Fitting a nanobody to an ImmA/IrrE family metallo-endopeptidase

An arginine juts from a helix of the target, an ImmA/IrrE family metallo-endopeptidase from Dermabacteraceae, amid tryptophans, tyrosines and further arginines. The binder is a nanobody with three binding loops, CDR1, CDR2 and CDR3. All structures and outcomes here are computed predictions, and none is an experimental measurement.

Target sequence: MECPLPLRTSGRRRRTHHPMTTTSLPDTWTGPTTNQLIDSATDAGLIVCWISPRHPRQAAYAHAGGIIWLRRDLTDAEARSLLAHELGHCYYGDDGPQPPDIEARAWRWAARLLITDGAYAMAERQVGPSVPGLAEHLHVTSEAVAAYQSILRRVA

Starting nanobody: QVQLVESGGGLVQAGGSLRLSCAASGRTFDINIVGWFRQAPGKERDIVAAIYWFVGSTYYADSVKGRFTISRDNAKNTVYLQMNSLKPEDTAVYYCNADFLDVEVADRHQSWGQGTQVTVSS

Backbone model:
Amino acid sequence: MECPLPLRTSGRRRRTHHPMTTTSLPDTWTGPTTNQLIDSATDAGLIVCWISPRHPRQAAYAHAGGIIWLRRDLTDAEARSLLAHELGHCYYGDDGPQPPDIEARAWRWAARLLITDGAYAMAERQVGPSVPGLAEHLHVTSEAVAAYQSILRRVA
Amino acid sequence: QVQLVESGGGLVQAGGSLRLSCAASGRTFDINIVGWFRQAPGKERDIVAAIYWFVGSTYYADSVKGRFTISRDNAKNTVYLQMNSLKPEDTAVYYCNADFLDVEVADRHQSWGQGTQVTVSS
Repeated sequence: MECPLPLRTSGRRRRTHHPMTTTSLPDTWTGPTTNQLIDSATDAGLIVCWISPRHPRQAAYAHAGGIIWLRRDLTDAEARSLLAHELGHCYYGDDGPQPPDIEARAWRWAARLLITDGAYAMAERQVGPSVPGLAEHLHVTSEAVAAYQSILRRVA
Repeated sequence: QVQLVESGGGLVQAGGSLRLSCAASGRTFDINIVGWFRQAPGKERDIVAAIYWFVGSTYYADSVKGRFTISRDNAKNTVYLQMNSLKPEDTAVYYCNADFLDVEVADRHQSWGQGTQVTVSS
């Protein structure tokens, strides 16, 4: 079963130059809310289920059934971030146990969705570059912030 | 590669309406956010409106709230900017821009259209 979200394809990207000066997105626009992510996932044919707080994992994705599980005791920042992370697994078609590099890839995808460049720049200016401060300010988990920062190191 | 082509600009009297289109082609599955920006002569390029491709949530600059509406048509891979109650200060070249979700396959890039002129006369 394929993820109903846009599918990754293999391909070489050409080097391009931006013909115009890069303009940041507005610093007042934050990423999608938990409800927007749930609505979009369900409209795309995924099933989002809430599970017992006693479950050892906070979230999981089953590619074969198109099912995302989230623990019902998550904070909103956790639910938002973990849902985006599991959507990242759906995007890449990840199935079965995930090694650290595949988890990190899903976090980078989630970070691109959850954190706009403008909101990040404003947050860093207000609270500094520390992951916990930024996570609180941006209303995401520390994993999402760390992944966003890792993207900056790759393209900076 | 994603290519963006804007259309729908033109000359209109104050109070009139125009609808801009941004048609995307290529690796459209990778698009994260599409934004409309504008640049008037002698001014910096400013954000006008933006939309998440996947989730559909939107942003509007304060100067256009209530007058402009951004929307998407996934089947046509096209984003629209409906501009109502146009004012002379809306005169600019309007550019469509996209950024991307998947950073694993390429350097992080934005894609820009060539722009479409909107002129609002008194």

Numbering runs sequentially along each chain. Mutations are always in the binder, while three-letter names such as Arg112, the arginine above, denote target residues unless marked as the binder's. Each variant is compared with the parent sequence, the best design so far, and is discarded unless it improves on it.

What happens when phenylalanine 29 goes to alanine, tyrosine 59 to histidine and aspartate 102 to asparagine? The first touches Pro6 and Arg8, the second Pro26 and Trp29, and the third pairs with Arg8 and meets Tyr91 and Tyr92. The variant is predicted to diminish binding. The Arg8 salt bridge goes and both smaller side chains lose packing, so any of the three could be responsible.

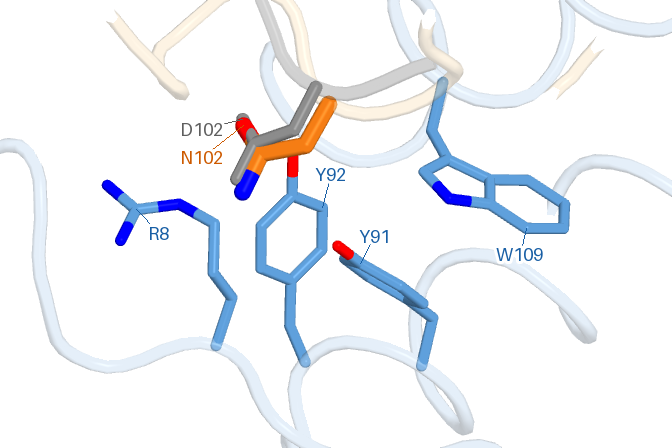
Aspartate 102 to asparagine near Arg8, Tyr91 and Tyr92, with the old side chain gray, the new one orange and target residues blue. In every panel, a dashed line is a polar contact in that particular model; the discussion ignores those that don't recur across predictions.

How does valine 103 to proline fare, where CDR3 rests on Arg108, Arg112 and Ile151? It is predicted to be very damaging. The Arg108 contact disappears and the binder shifts, probably because proline constrains the loop's backbone.

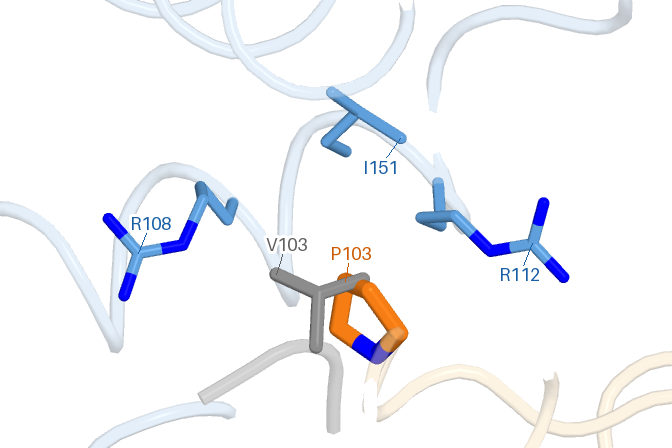
Valine 103 to proline, with Arg108, Arg112 and Ile151.

What about alanine 50 to phenylalanine, in CDR2 against Trp29? This is predicted to diminish binding. The ring adds Leu25, but the binder's Asn32 loses its hydrogen bond to the Arg112 backbone, suggesting that the bulk displaces the nanobody.

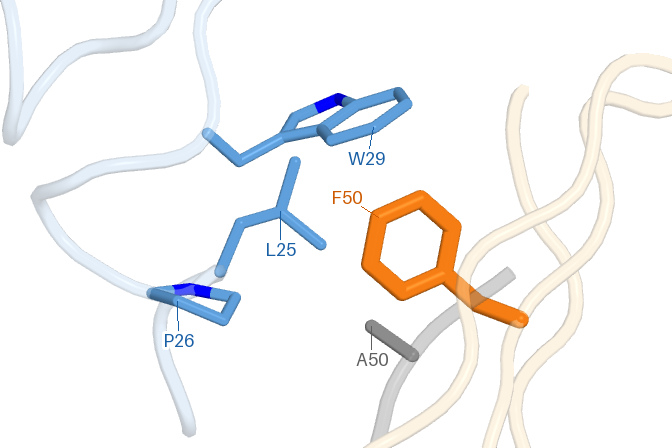
Alanine 50 to phenylalanine, with Leu25, Pro26 and Trp29.

Does aspartate 107 to isoleucine matter, at a CDR3 position without a steady contact? It is predicted to be damaging. Isoleucine reaches Arg15, while the binder's Phe100 loses its backbone bond to Arg112. Removing an acid may also be unfavorable near so many arginines.

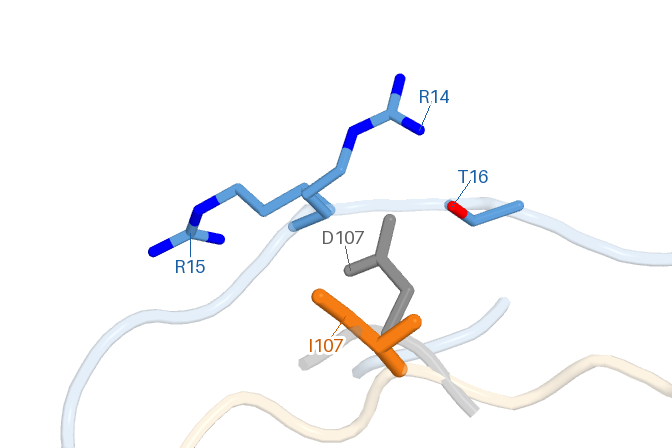
Aspartate 107 to isoleucine, with Arg14, Arg15 and Thr16.

What follows from valine 55 to leucine with leucine 101 to asparagine? The valine touches Pro32, and the leucine lies against Trp109, Arg112 and Leu113. The pair is predicted to diminish binding sharply. No reliable placement emerges. A polar amide on that largely hydrophobic patch is a plausible cause, though it is not tested alone.

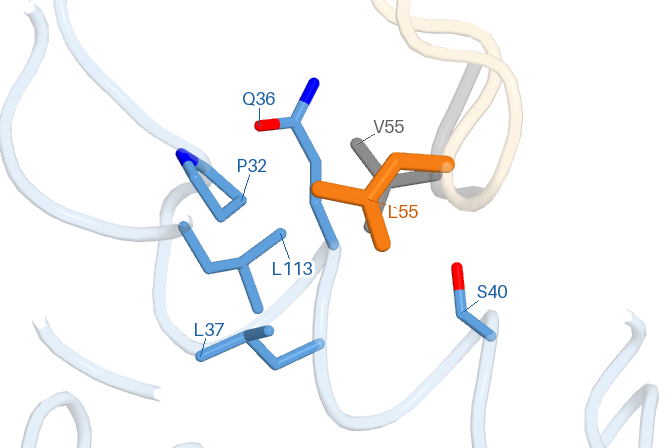
Valine 55 to leucine, with Pro32, Gln36 and Ser40.

And phenylalanine 54 to leucine with valine 105 to threonine? The ring contacts Leu5 and Ser40, while the valine only grazes Arg8. This variant is predicted to boost binding and becomes the parent sequence. The new leucine meets Leu113 and makes a backbone hydrogen bond to Ser40, whereas threonine finds no steady partner. A smaller side chain may seat CDR2 better, but the two effects cannot be separated.

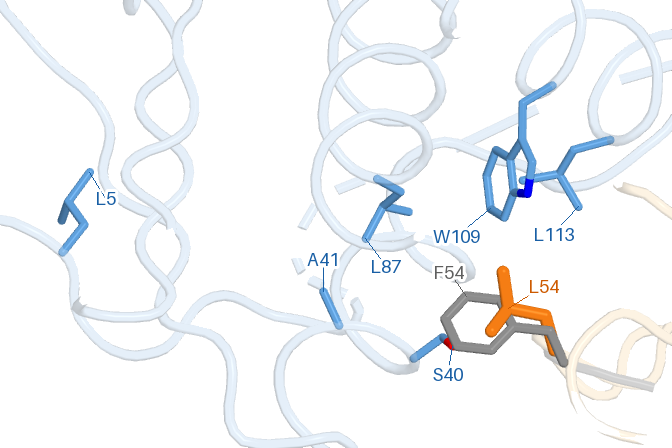
Phenylalanine 54 to leucine, with Leu5, Ser40 and Leu113.

Where do tyrosine 52 to phenylalanine, leucine 54 to isoleucine and aspartate 102 to glycine lead? The tyrosine lies along Trp29, Gly31 and Pro32 and bonds to the Leu113 backbone, the leucine meets Ser40 and Leu113, and the aspartate bonds to Tyr91 and Tyr92. Together they are predicted to be severely damaging. Isoleucine keeps the Ser40 bond, but the hydrogen bonds from positions 52 and 102 vanish, which likely contributes.

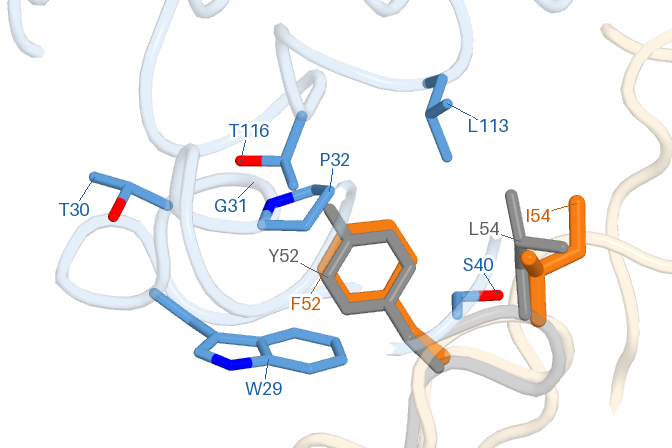
Tyrosine 52 to phenylalanine and leucine 54 to isoleucine, with Trp29, Pro32, Ser40 and Leu113.

What does leucine 101 to isoleucine do against Trp109, Arg112 and Leu113? It is predicted to diminish binding. Isoleucine keeps Arg112 but trades the other two for Ile151, so in this setting its different branching seems to move it off the patch.

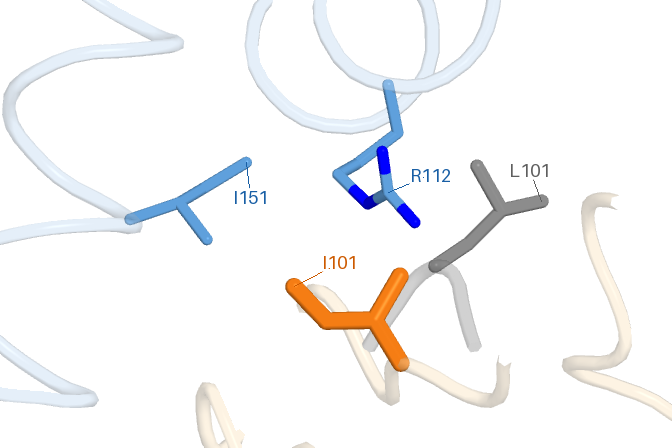
Leucine 101 to isoleucine, with Arg112 and Ile151, the old binder overlaid on the new pose.

How about alanine 50 to methionine, valine 55 to serine and glutamate 104 to methionine? These touch, respectively, Trp29, Pro32 and Gln36, and Arg105, with the glutamate also forming salt bridges to Arg108 and Arg154. The combination is predicted to be highly damaging. Its position on the target becomes uncertain, so lost charge pairing and crowding at Trp29 are only guesses at the cause.

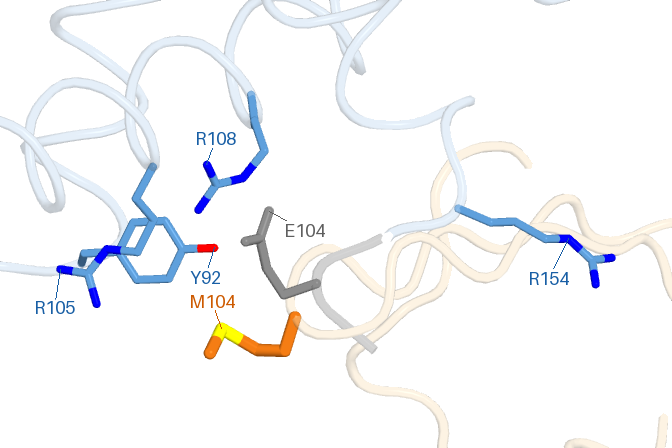
Glutamate 104 to methionine, with Arg105, Arg108 and Arg154.

What comes of valine 103 to isoleucine, beside Arg112 and Ile151? It is predicted to diminish binding. Both contacts persist, but the binder's Leu101 leaves Arg112 and its Asp102 stops packing on Tyr91, as though the extra carbon nudges the loop.

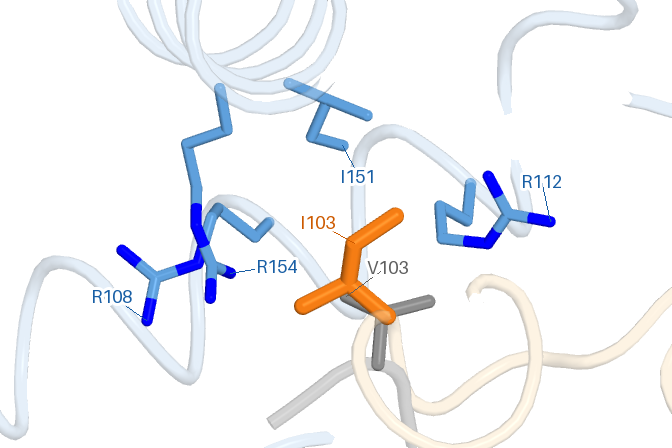
Valine 103 to isoleucine, with Arg112 and Ile151.

What if valine 103 to isoleucine comes with phenylalanine 29 to leucine and leucine 54 to phenylalanine? Position 29 currently rests on Tyr91, and position 54 on Ser40 and Leu113. This too is predicted to be damaging. Position 29 moves to Pro6, position 54 loses its Ser40 hydrogen bond and position 103 leaves Arg112, and any of these might matter.

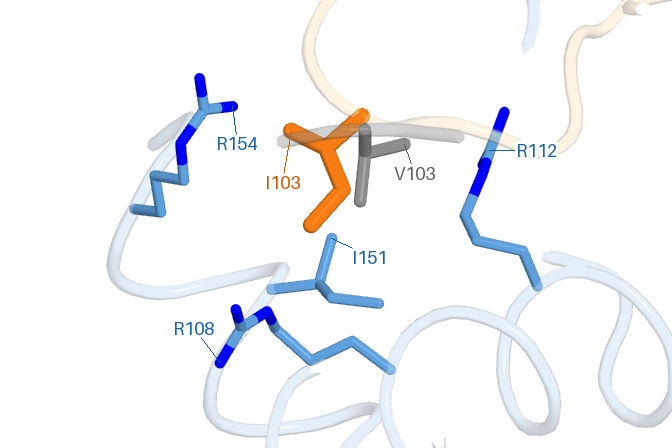
Valine 103 to isoleucine, with Arg108, Ile151 and Arg154.

How do glycine 56 to asparagine, leucine 101 to isoleucine and histidine 109 to tyrosine combine? Only the leucine has steady partners, Trp109, Arg112 and Leu113. The variant is predicted to be advantageous, and all three mutations enter the parent sequence. Asparagine makes a backbone bond to Gln36, tyrosine bonds to Asp117, and isoleucine now holds Trp109 and Leu113 along with Tyr91. Since isoleucine alone was unfavorable, its companions probably supply the gain or help it fit.

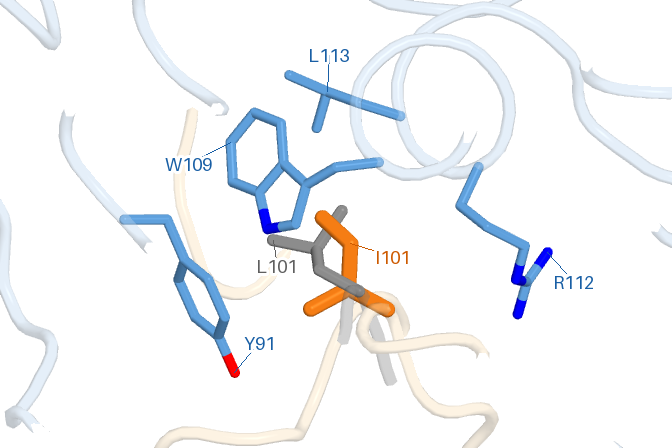
Leucine 101 to isoleucine, with Tyr91, Trp109 and Leu113.

What about isoleucine 33 to arginine, aspartate 99 to glutamine and valine 103 to isoleucine? They start out against Trp29, in a salt bridge with Arg112, and against Arg112 and Ile151, respectively. The trio is predicted to diminish binding. Arginine adds Leu25 and position 103 gains neighbors including Trp109, but these apparently fail to offset losses such as the Arg112 salt bridge.

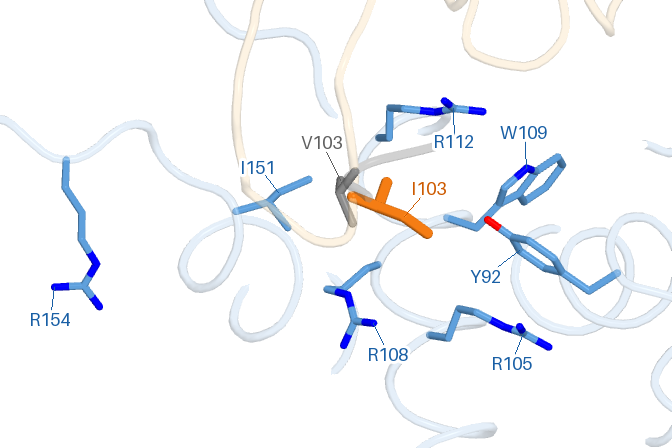
Valine 103 to isoleucine, with Tyr92, Arg108, Trp109 and Arg112.

How does phenylalanine 29 to glutamine turn out, with this CDR1 ring now lying on Leu7 and Arg8? It is predicted to boost binding and joins the parent sequence. Glutamine makes a backbone hydrogen bond to Tyr91, and the binder's Glu104 settles against Tyr92 and Arg105. Giving up the ring may let the loops sit more favorably.

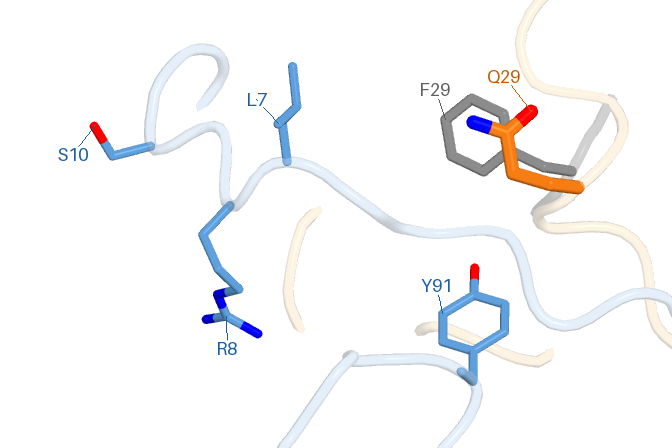
Phenylalanine 29 to glutamine, with Leu7, Arg8 and Tyr91.

What does aspartate 99 to glutamate change, where the acid pairs with Arg112 and sits near Asp117? It is predicted to be strongly damaging. The salt bridge breaks while the like charge of Asp117 stays close, and the binder's Ile101 leaves Trp109 and Leu113. Side-chain length evidently matters as well as charge.

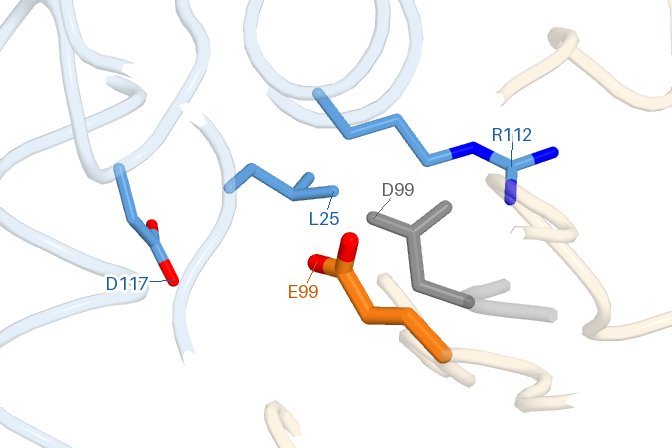
Aspartate 99 to glutamate, with Leu25, Arg112 and Asp117.

What happens with tyrosine 109 to asparagine, given that this CDR3 ring now packs against Pro19 and Ile151? The mutation is predicted to diminish binding greatly. Asparagine finds no lasting partner, and hydrogen bonds to Tyr91 and Arg112 elsewhere are lost, suggesting that the ring steadies the whole arrangement.

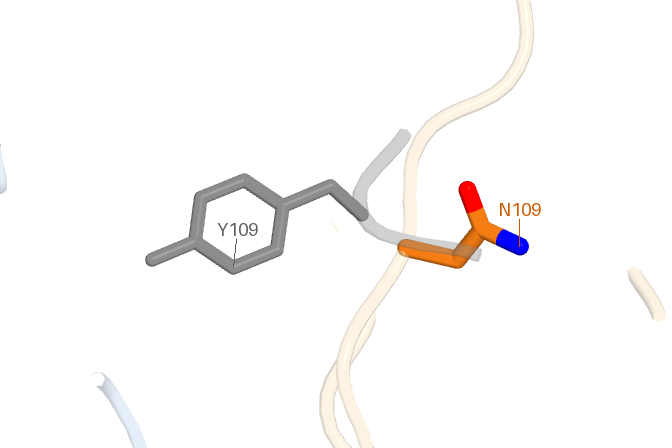
Tyrosine 109 to asparagine, the old binder overlaid on the new pose, with no target residue near enough to draw.

The best design overall carries phenylalanine 29 to glutamine, phenylalanine 54 to leucine, glycine 56 to asparagine, leucine 101 to isoleucine, valine 105 to threonine and histidine 109 to tyrosine. It is predicted to bind far better than the starting nanobody, with a confidently modelled interface.

Final nanobody: QVQLVESGGGLVQAGGSLRLSCAASGRTQDINIVGWFRQAPGKERDIVAAIYWLVNSTYYADSVKGRFTISRDNAKNTVYLQMNSLKPEDTAVYYCNADFIDVETADRYQSWGQGTQVTVSS

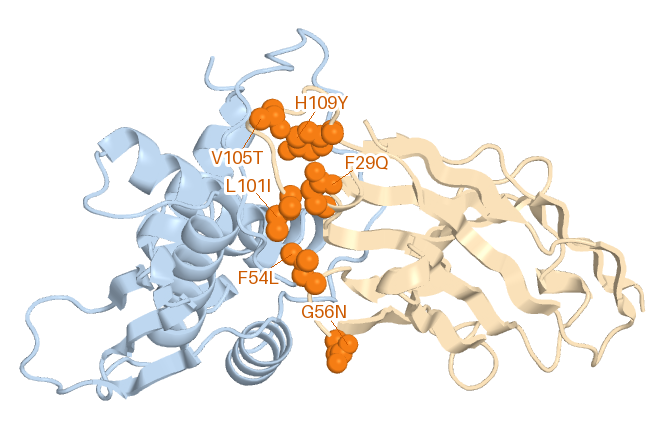
The final complex, with the target pale blue, the binder pale orange and side chains that differ from the start as orange spheres.

For this target, the predictions favor a CDR3 wrapped around Arg112: a short aspartate at 99 to pair with it, a hydrophobic residue at 101 on Trp109 and Leu113, a compact valine at 103, and a tyrosine at 109 against Pro19 and Ile151. Glutamine suits position 29, beside Tyr91, and a small alanine suits position 50, against Trp29.

With less certainty, since these changed only in combination, they favor tyrosine at 52 bonding to the Leu113 backbone, leucine at 54 by Ser40, asparagine at 56 by Gln36, and acids at 102 and 104 facing Tyr92 and Arg108. They disfavor added bulk at 50 or 103, proline at 103, a longer acid at 99, isoleucine in place of the acid at 107, and loss of the ring at 109.